Designing a minibinder against a winged helix-turn-helix regulator

The target is a winged helix-turn-helix transcriptional regulator from Kitasatospora purpeofusca.

Target sequence: MTRSQAVKLDVCGVTAVVAVIDGKWKTSLLWLLEAGPQRPAEIRRRLPGLSEKVLTQALREMESDGLVHREVHDVLPLKTVYSLTDFGRRLSVALGPVSDLGHERLDRLTAERAEQAGRVGQVGQVGQVGQVESSAS

Starting binder sequence: SMTRAELIKEIRETKLEKEDFLESVIFERNLLEMDDDATKESFDKLQKIKEEGLEYFKEKLDKLNEELQ

The predicted pose of the binder on its target:
């Protein structure tokens, strides 16, 4: 589901939230802005791989969705600053437990992969995970 | 008056602020390019803001470097 269309007429609040944090960067931007207001250059320095165009589009969408507020200081020198709205801040905080649960899942999968690689190494040879094509990564 | 260490720090901070300023100009230009209501006047105003900001940073850095001598 890629849009907040007619489904939202009887949809739960979680689905409404998922609709505004889609894409690769928006959750990272929420988390980054929780620390305080940021300029685009500051954001890009902290999120390697985020291009100017992708950042611009993401922030524009987040502003339209009420997650961030854009302030332009039209004095010399020009300064553009983004900050979380009240809704954006509350959403960022609410995602903390979701992130915690996600990390528990990732830790479990990592442990399972390490255990599987150990068993394969004991049968064939002792080696690092993935070093001799005997393990799953 | 500022110490030598304070002047060096201020020069570094001013150079970073200049980079942040230039990124703000690029960011605002990208938004204008997405704005159906943007006019030639909108782009000309932004270009003038860029030129004025560059002069501001040049003057500030020249003064700090002169004081550091």
């Amino acid at each position: 589901m890629t849009r907040s269309q007619a489904v939202k007429l009887d949809v739960c609040g979680v689905t409404a939230v998922v609709a505004v944090i889609d894409g690769k960067w928006k959750t990272s931007l929420l988390w980054l802005l929780e620390a305080g207001p940021q300029r685009p250059a500051e954001i890009r320095r902290r999120l390697p791989g985020l291009s100017e165009k992708v950042l611009t589009q993401a922030l524009r969408e987040m502003e339209s969705d009420g997650l961030v507020h854009r302030e332009v200081h039209d004095v010399l020198p020009l300064k553009t600053v983004y900050s979380l709205t009240d809704f954006g801040r509350r959403l960022s905080v609410a995602l903390g437990p979701v992130s915690d649960l996600g990390h528990e899942r990732l830790d479990r999968l990592t442990a399972e992969r390490a255990e599987q690689a150990g068993r394969v190494g004991q049968v064939g040879q002792v080696g690092q995970v993935g070093q001799v094509e005997s393990s799953a990564s | 008056s500022m110490t030598r260490a304070e002047l060096i720090k201020e020069i570094r901070e001013t150079k970073l602020e200049k980079e942040d300023f230039l990124e703000s100009v690029i960011f605002e230009r990208n938004l204008l390019e997405m704005d159906d209501d943007a006019t030639k006047e909108s782009f000309d105003k932004l270009q003038k803001i860029k030129e004025e900001g560059l002069e501001y940073f040049k003057e500030k850095l020249d003064k700090l470097n002169e004081e550091l001598q």

All structures and effects on binding here are computed, so they are presumably reasonable estimates but not measurements.

Q: What does E17D do in the binder's first helix?

A: Predicted binding is about the same. The shorter Asp keeps the salt bridge that Glu17 makes with the target's loop residue Arg39, so either acid seems to serve. The binder's Ile26 also comes to rest against the target's Glu52, with no evident benefit. The starting design remains the parent sequence.

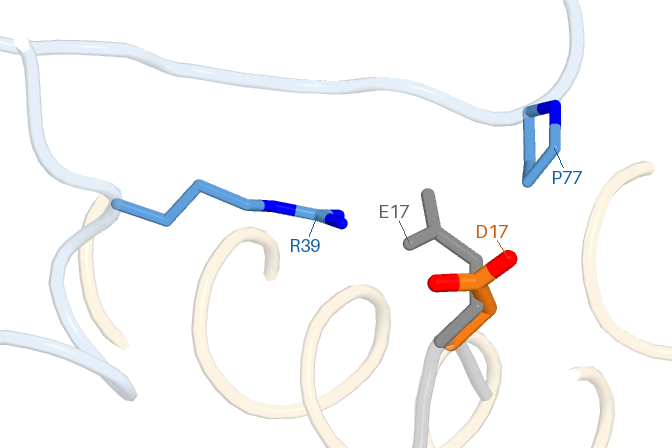
E17D near the target's Arg39 and Pro77, with the old side chain in gray, the new one in orange and target residues in blue. Only one of the repeated predictions is pictured each time, with dashes for its possible hydrogen bonds; the description keeps to bonds found in a majority of the models.

Q: How does N30Y, farther along that helix, fare?

A: This mutant has weaker predicted binding and is dropped. Asn30 lies against Thr56 in a target helix, whereas with Tyr the complex cannot be modelled with confidence. The ring may be too bulky, though there are no reliable contacts to confirm it.

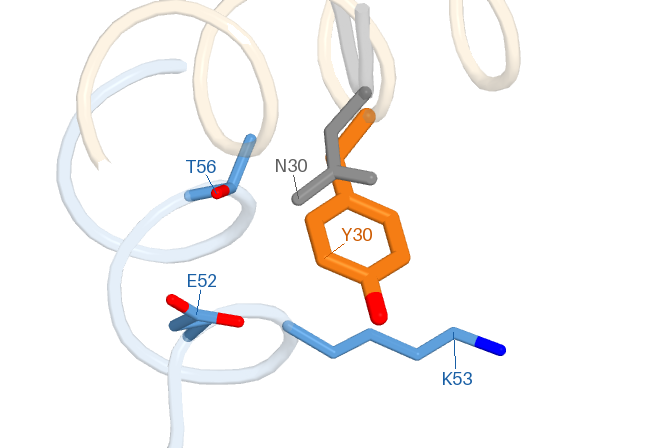
N30Y with the target's Glu52, Lys53 and Thr56.

Q: And N30T at the same position?

A: Predicted binding hardly moves. Thr, small and polar like Asn, keeps the contact with the target's Thr56 and adds packing and a hydrogen bond with its Glu52. A compact residue appears to fit, but the extra bond brings no advantage, and Asn stays.

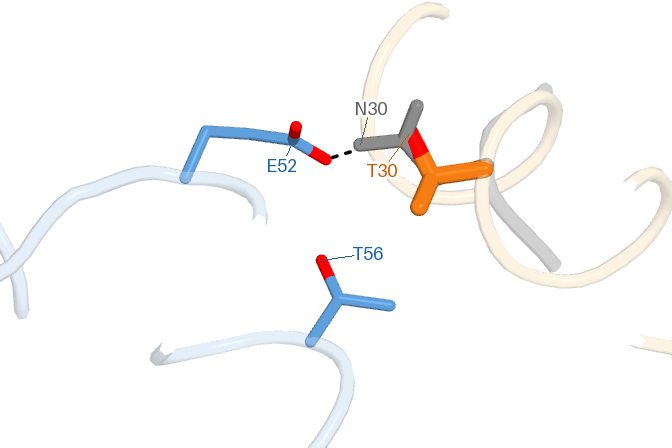
N30T with the target's Glu52 and Thr56.

Q: What comes of E52L in the binder's second helix?

A: There is no real difference in predicted binding. The binder's Glu52 touches Leu76 in a target loop, and Leu does likewise. Pairing two hydrophobic side chains might seem useful, but this contact is perhaps too peripheral to matter. The change is not kept.

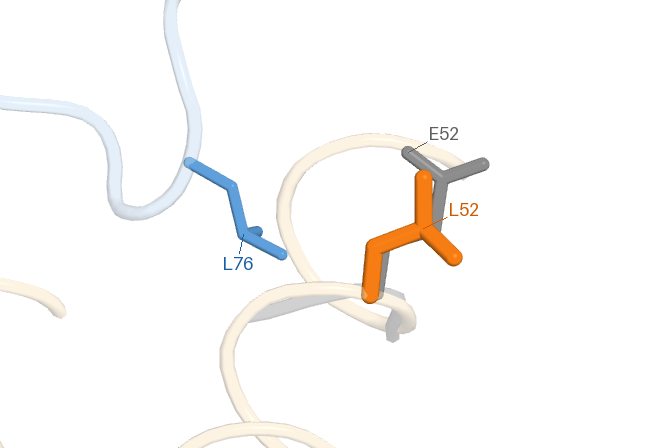
E52L with the target's Leu76.

Q: What about F57L, also in the second helix?

A: Predicted binding is stronger. Leu packs against the target's Pro77, as Phe does. Elsewhere, the binder's Glu17 reaches Pro77 and Ile26 meets the target's Glu52, while Asp20 stops packing against Arg39. The smaller side chain may let the binder settle more comfortably against the loop, although the contacts do not establish a cause. This mutant becomes the parent sequence.

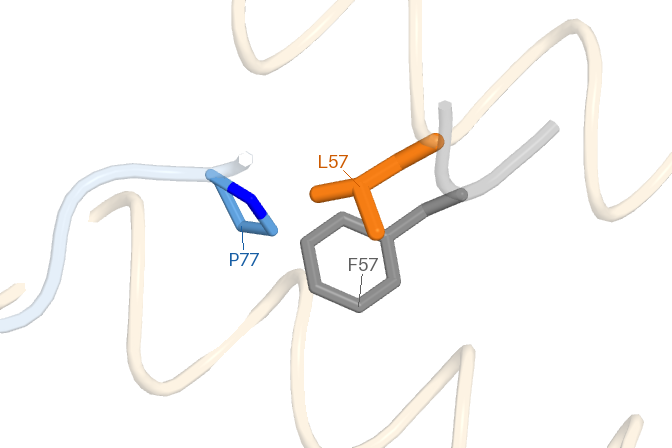
F57L with the target's Pro77.

Q: What happens with M34A, late in the first helix?

A: The result is weaker predicted binding, so Met stays. Met34 stretches across Thr56, Gln57 and Arg60 of a target helix. Ala reaches only Arg60, with packing and a backbone hydrogen bond, and the binder's Ile26 loses its contact with the target's Glu52. A methyl group probably covers too little of this surface.

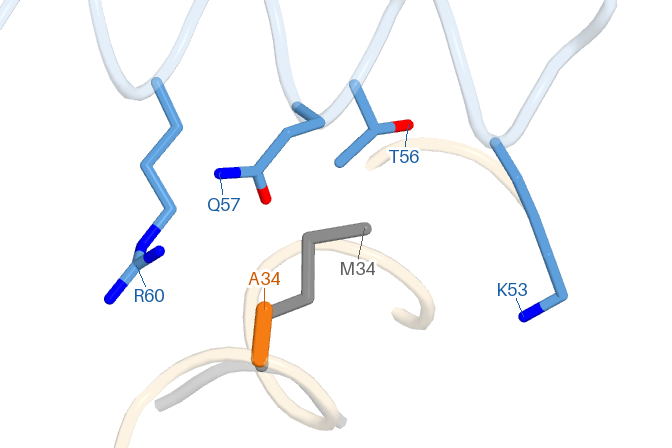
M34A with the target's Lys53, Thr56, Gln57 and Arg60.

Q: How does E17L compare with the parent sequence?

A: It is predicted to bind more weakly and is set aside. Leu preserves the packing of Glu17 on the target's Pro77 but cannot form the salt bridge with Arg39. Since Asp is tolerated here, negative charge appears to matter more than length.

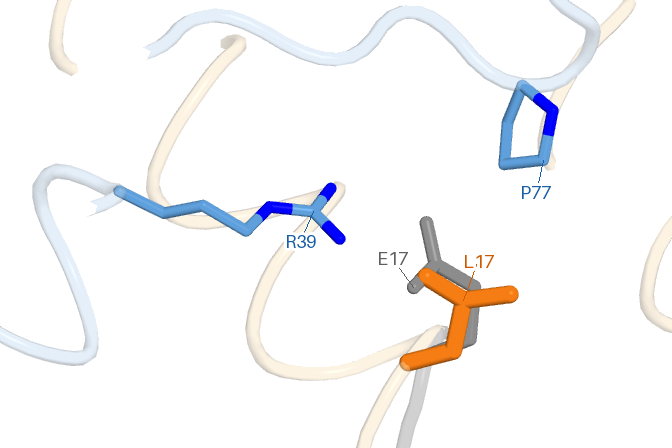
E17L with the target's Arg39 and Pro77.

Q: What is the effect of S24D, in the middle of the first helix?

A: Predicted binding is much stronger. In the parent sequence, Ser24 only grazes the target's Arg39 and Pro40. Asp forms a salt bridge with Arg39 and a hydrogen bond to the backbone of Ala41. The gain likely comes from putting a carboxylate at an underused position, within reach of both a positive charge and a backbone donor. S24D joins F57L in the parent sequence.

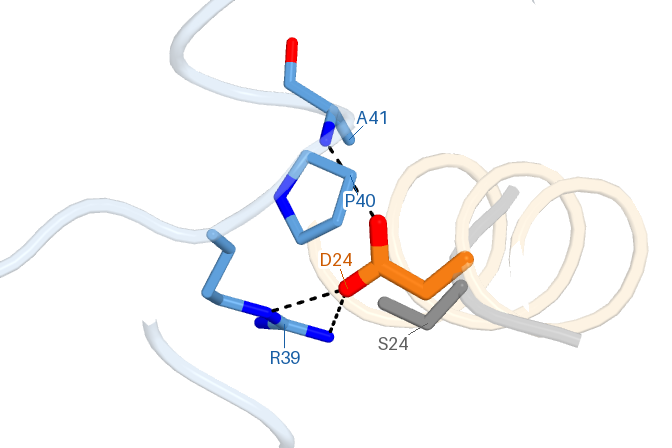
S24D with the target's Arg39, Pro40 and Ala41.

Q: What follows from the charge reversal D20R?

A: Binding is predicted to be weaker, and the change is discarded. Asp20 rests on the target's Ala41 and forms a salt bridge with Arg45. Arg touches both residues but sets one positive charge beside another, and the binder's Glu23 also loses its salt bridge with the target's Arg44. Repulsion from this basic patch is a plausible cause.

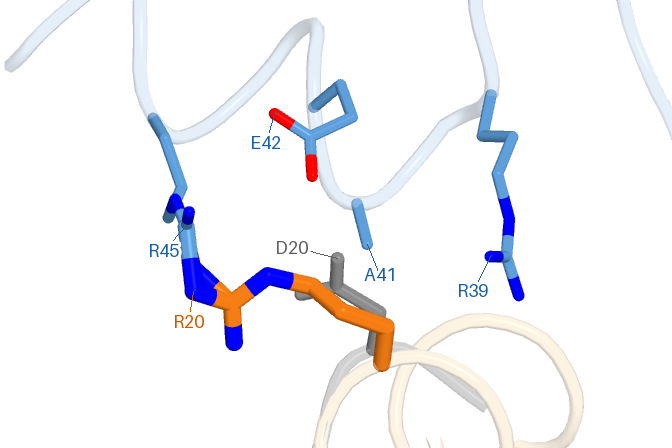
D20R with the target's Arg39, Ala41, Glu42 and Arg45.

Q: How does the binder respond to E23G?

A: Its predicted binding weakens, so Glu is retained. Glu23 packs on the target's Ala41 and Arg44 and forms a salt bridge with the latter, though it also lies near the target's acidic Glu52. Gly merely brushes Ala41. The lost contacts probably outweigh any relief from repulsion, and glycine may also loosen the helix.

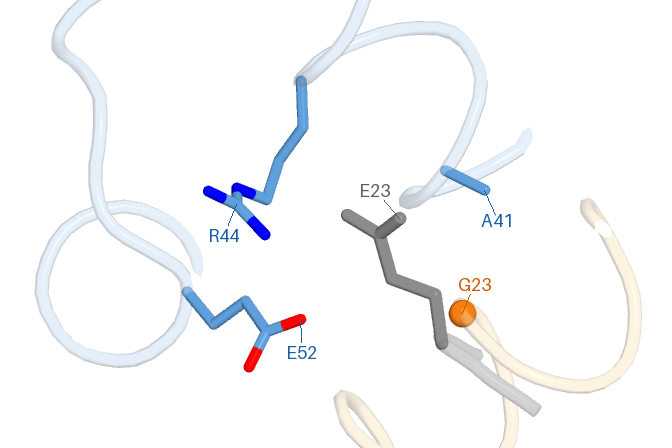
E23G with the target's Ala41, Arg44 and Glu52.

Q: Back at position 20, what does D20Y do?

A: Predicted binding stays roughly level. Tyr gives up the salt bridge with the target's Arg45 but lies across Arg39, Ala41, Glu42 and Arg45, while the binder's Glu19 takes over pairing with Arg45. The broader packing and substitute bridge may offset the loss, so an acid at position 20 seems replaceable. The parent sequence keeps Asp.

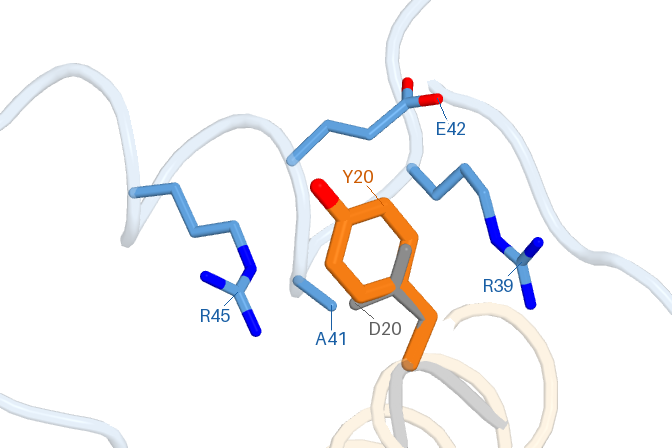
D20Y with the target's Arg39, Ala41, Glu42 and Arg45.

Q: What does another charge reversal, E33R, produce?

A: Predicted binding is essentially unchanged. Glu33 only skims the target's Lys53, and Arg finds no lasting partner. Charge seems to count for little at this edge of the first helix, and the change is not adopted.

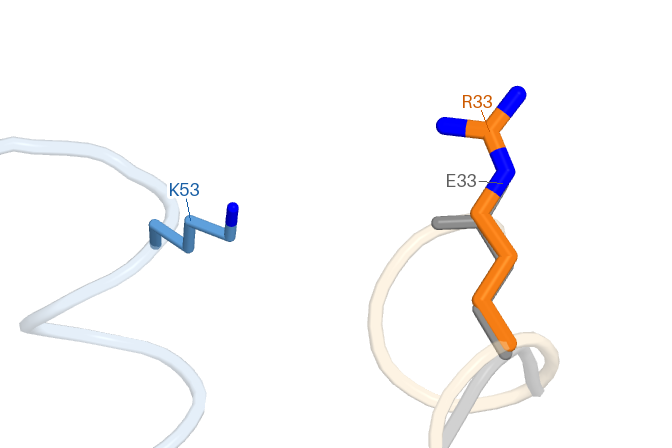
E33R with the target's Lys53.

Q: And E52K in the binder's second helix?

A: This mutant matches the parent sequence closely in predicted binding and does not replace it. Both Glu and Lys make only glancing contact with the target's Leu76. With acidic, hydrophobic and basic residues faring alike, the binder's position 52 appears to contribute little.

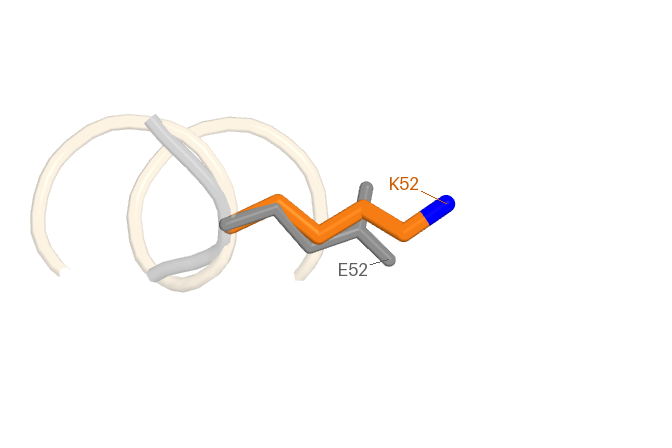
E52K, with no target residue close enough to be drawn.

Q: What happens when F27H swaps one ring for another in the first helix?

A: Predicted binding becomes stronger. Phe27 sits among the target's Pro40, Leu55, Thr56, Leu59 and Tyr82. His keeps all of these contacts except Leu55 and adds hydrogen bonds to Thr56 and Tyr82. The pocket offers hydroxyl groups as well as hydrophobic surface, which probably suits a polar ring. Nearby, the binder's Phe21 gains contact with the target's Leu78 and Glu23 with Pro40, while Asp24 loses its hydrogen bond to Ala41. F27H is carried forward with F57L+S24D.

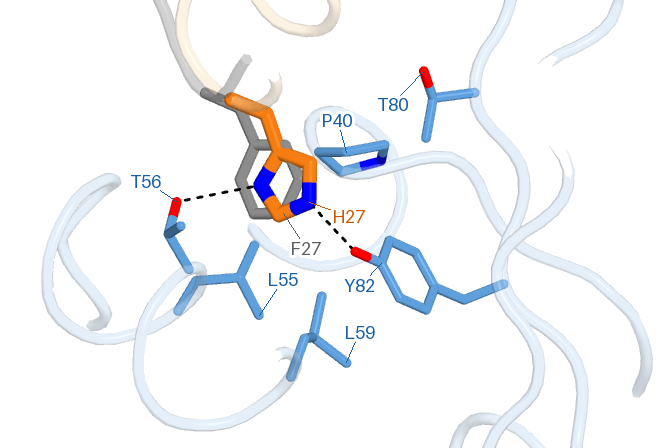
F27H with the target's Pro40, Leu55, Thr56, Leu59, Thr80 and Tyr82.

Q: How does M34L turn out?

A: Predicted binding is comparable, and Met remains. Leu keeps the packing and backbone hydrogen bond with the target's Arg60 but gives up Thr56 and Gln57. Ala has the same contacts in an earlier parent sequence and fares worse, so contacts alone do not explain the difference. The greater hydrophobic bulk of Leu may be what matters.

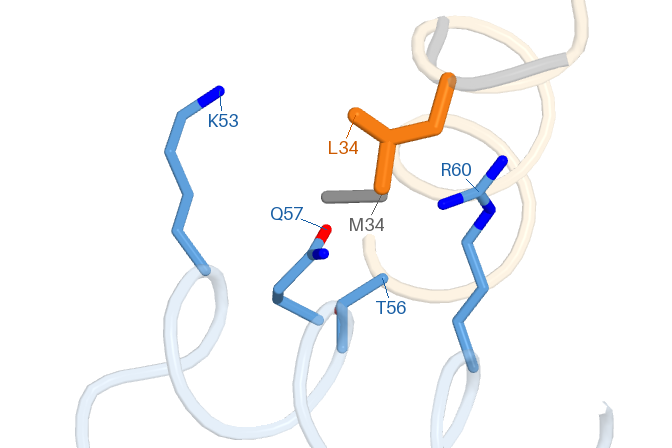
M34L with the target's Lys53, Thr56, Gln57 and Arg60.

Q: What is the effect of E28Q?

A: It leaves predicted binding about where it is. Glu28 faces the target's strands, forming a salt bridge with Arg70 and a hydrogen bond with Thr80. Gln keeps only the hydrogen bond, which suggests that this salt bridge adds little. The parent sequence stays as it is.

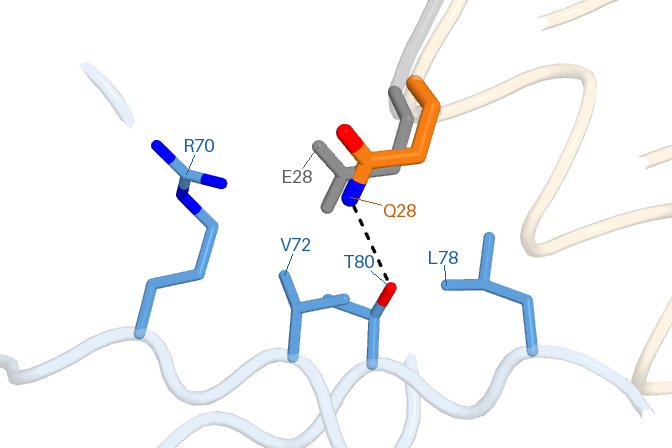
E28Q with the target's Arg70, Val72, Leu78 and Thr80.

The best design overall is S24D+F27H+F57L. Its predicted binding is much stronger than that of the starting design, and its interface is modelled with confidence.

Final binder sequence: SMTRAELIKEIRETKLEKEDFLEDVIHERNLLEMDDDATKESFDKLQKIKEEGLEYLKEKLDKLNEELQ

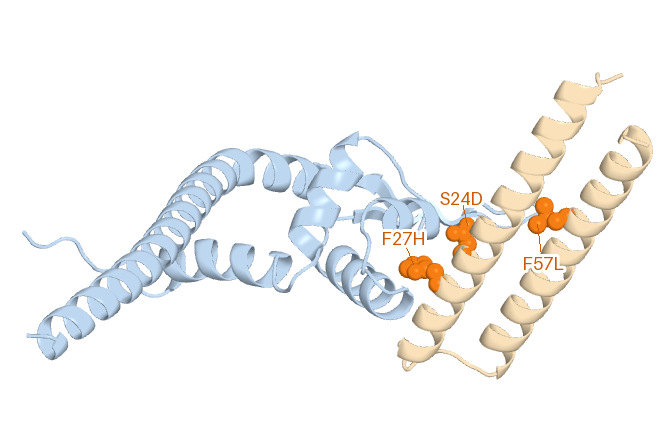
The whole final complex, with the target in pale blue, the binder in pale orange and the side chains that differ from the start as orange spheres.

Q: What does this target want from a binder?

A: The predictions favor a helix that presents acids to the target's Arg39, Arg44 and Arg45. Binder Asp24 gives the largest predicted gain, and in the final model it pairs with Arg39 and hydrogen-bonds to the backbone of Thr80. Position 17 suits Glu or Asp, position 23 favors Glu over Gly, and position 20 accepts Asp or Tyr. At position 27, His is preferred to Phe, apparently because it both packs in the pocket and bonds to the target's Thr56 and Tyr82.

The models also favor a compact polar residue at binder position 30, Met or Leu at 34 against the target's Arg60, and Leu over Phe at 57 against Pro77. Binder Phe21, Ile49 and Tyr56 help cover the target's loop from Leu76 to Leu78, and Leu31 lies against Thr56, Arg60 and Arg70, though none of these four is varied. Charge seems to matter little at binder positions 28, 33 and 52. The substitutions to avoid, according to the predictions, are Leu at 17, Arg at 20, Gly at 23, Tyr at 30 and Ala at 34.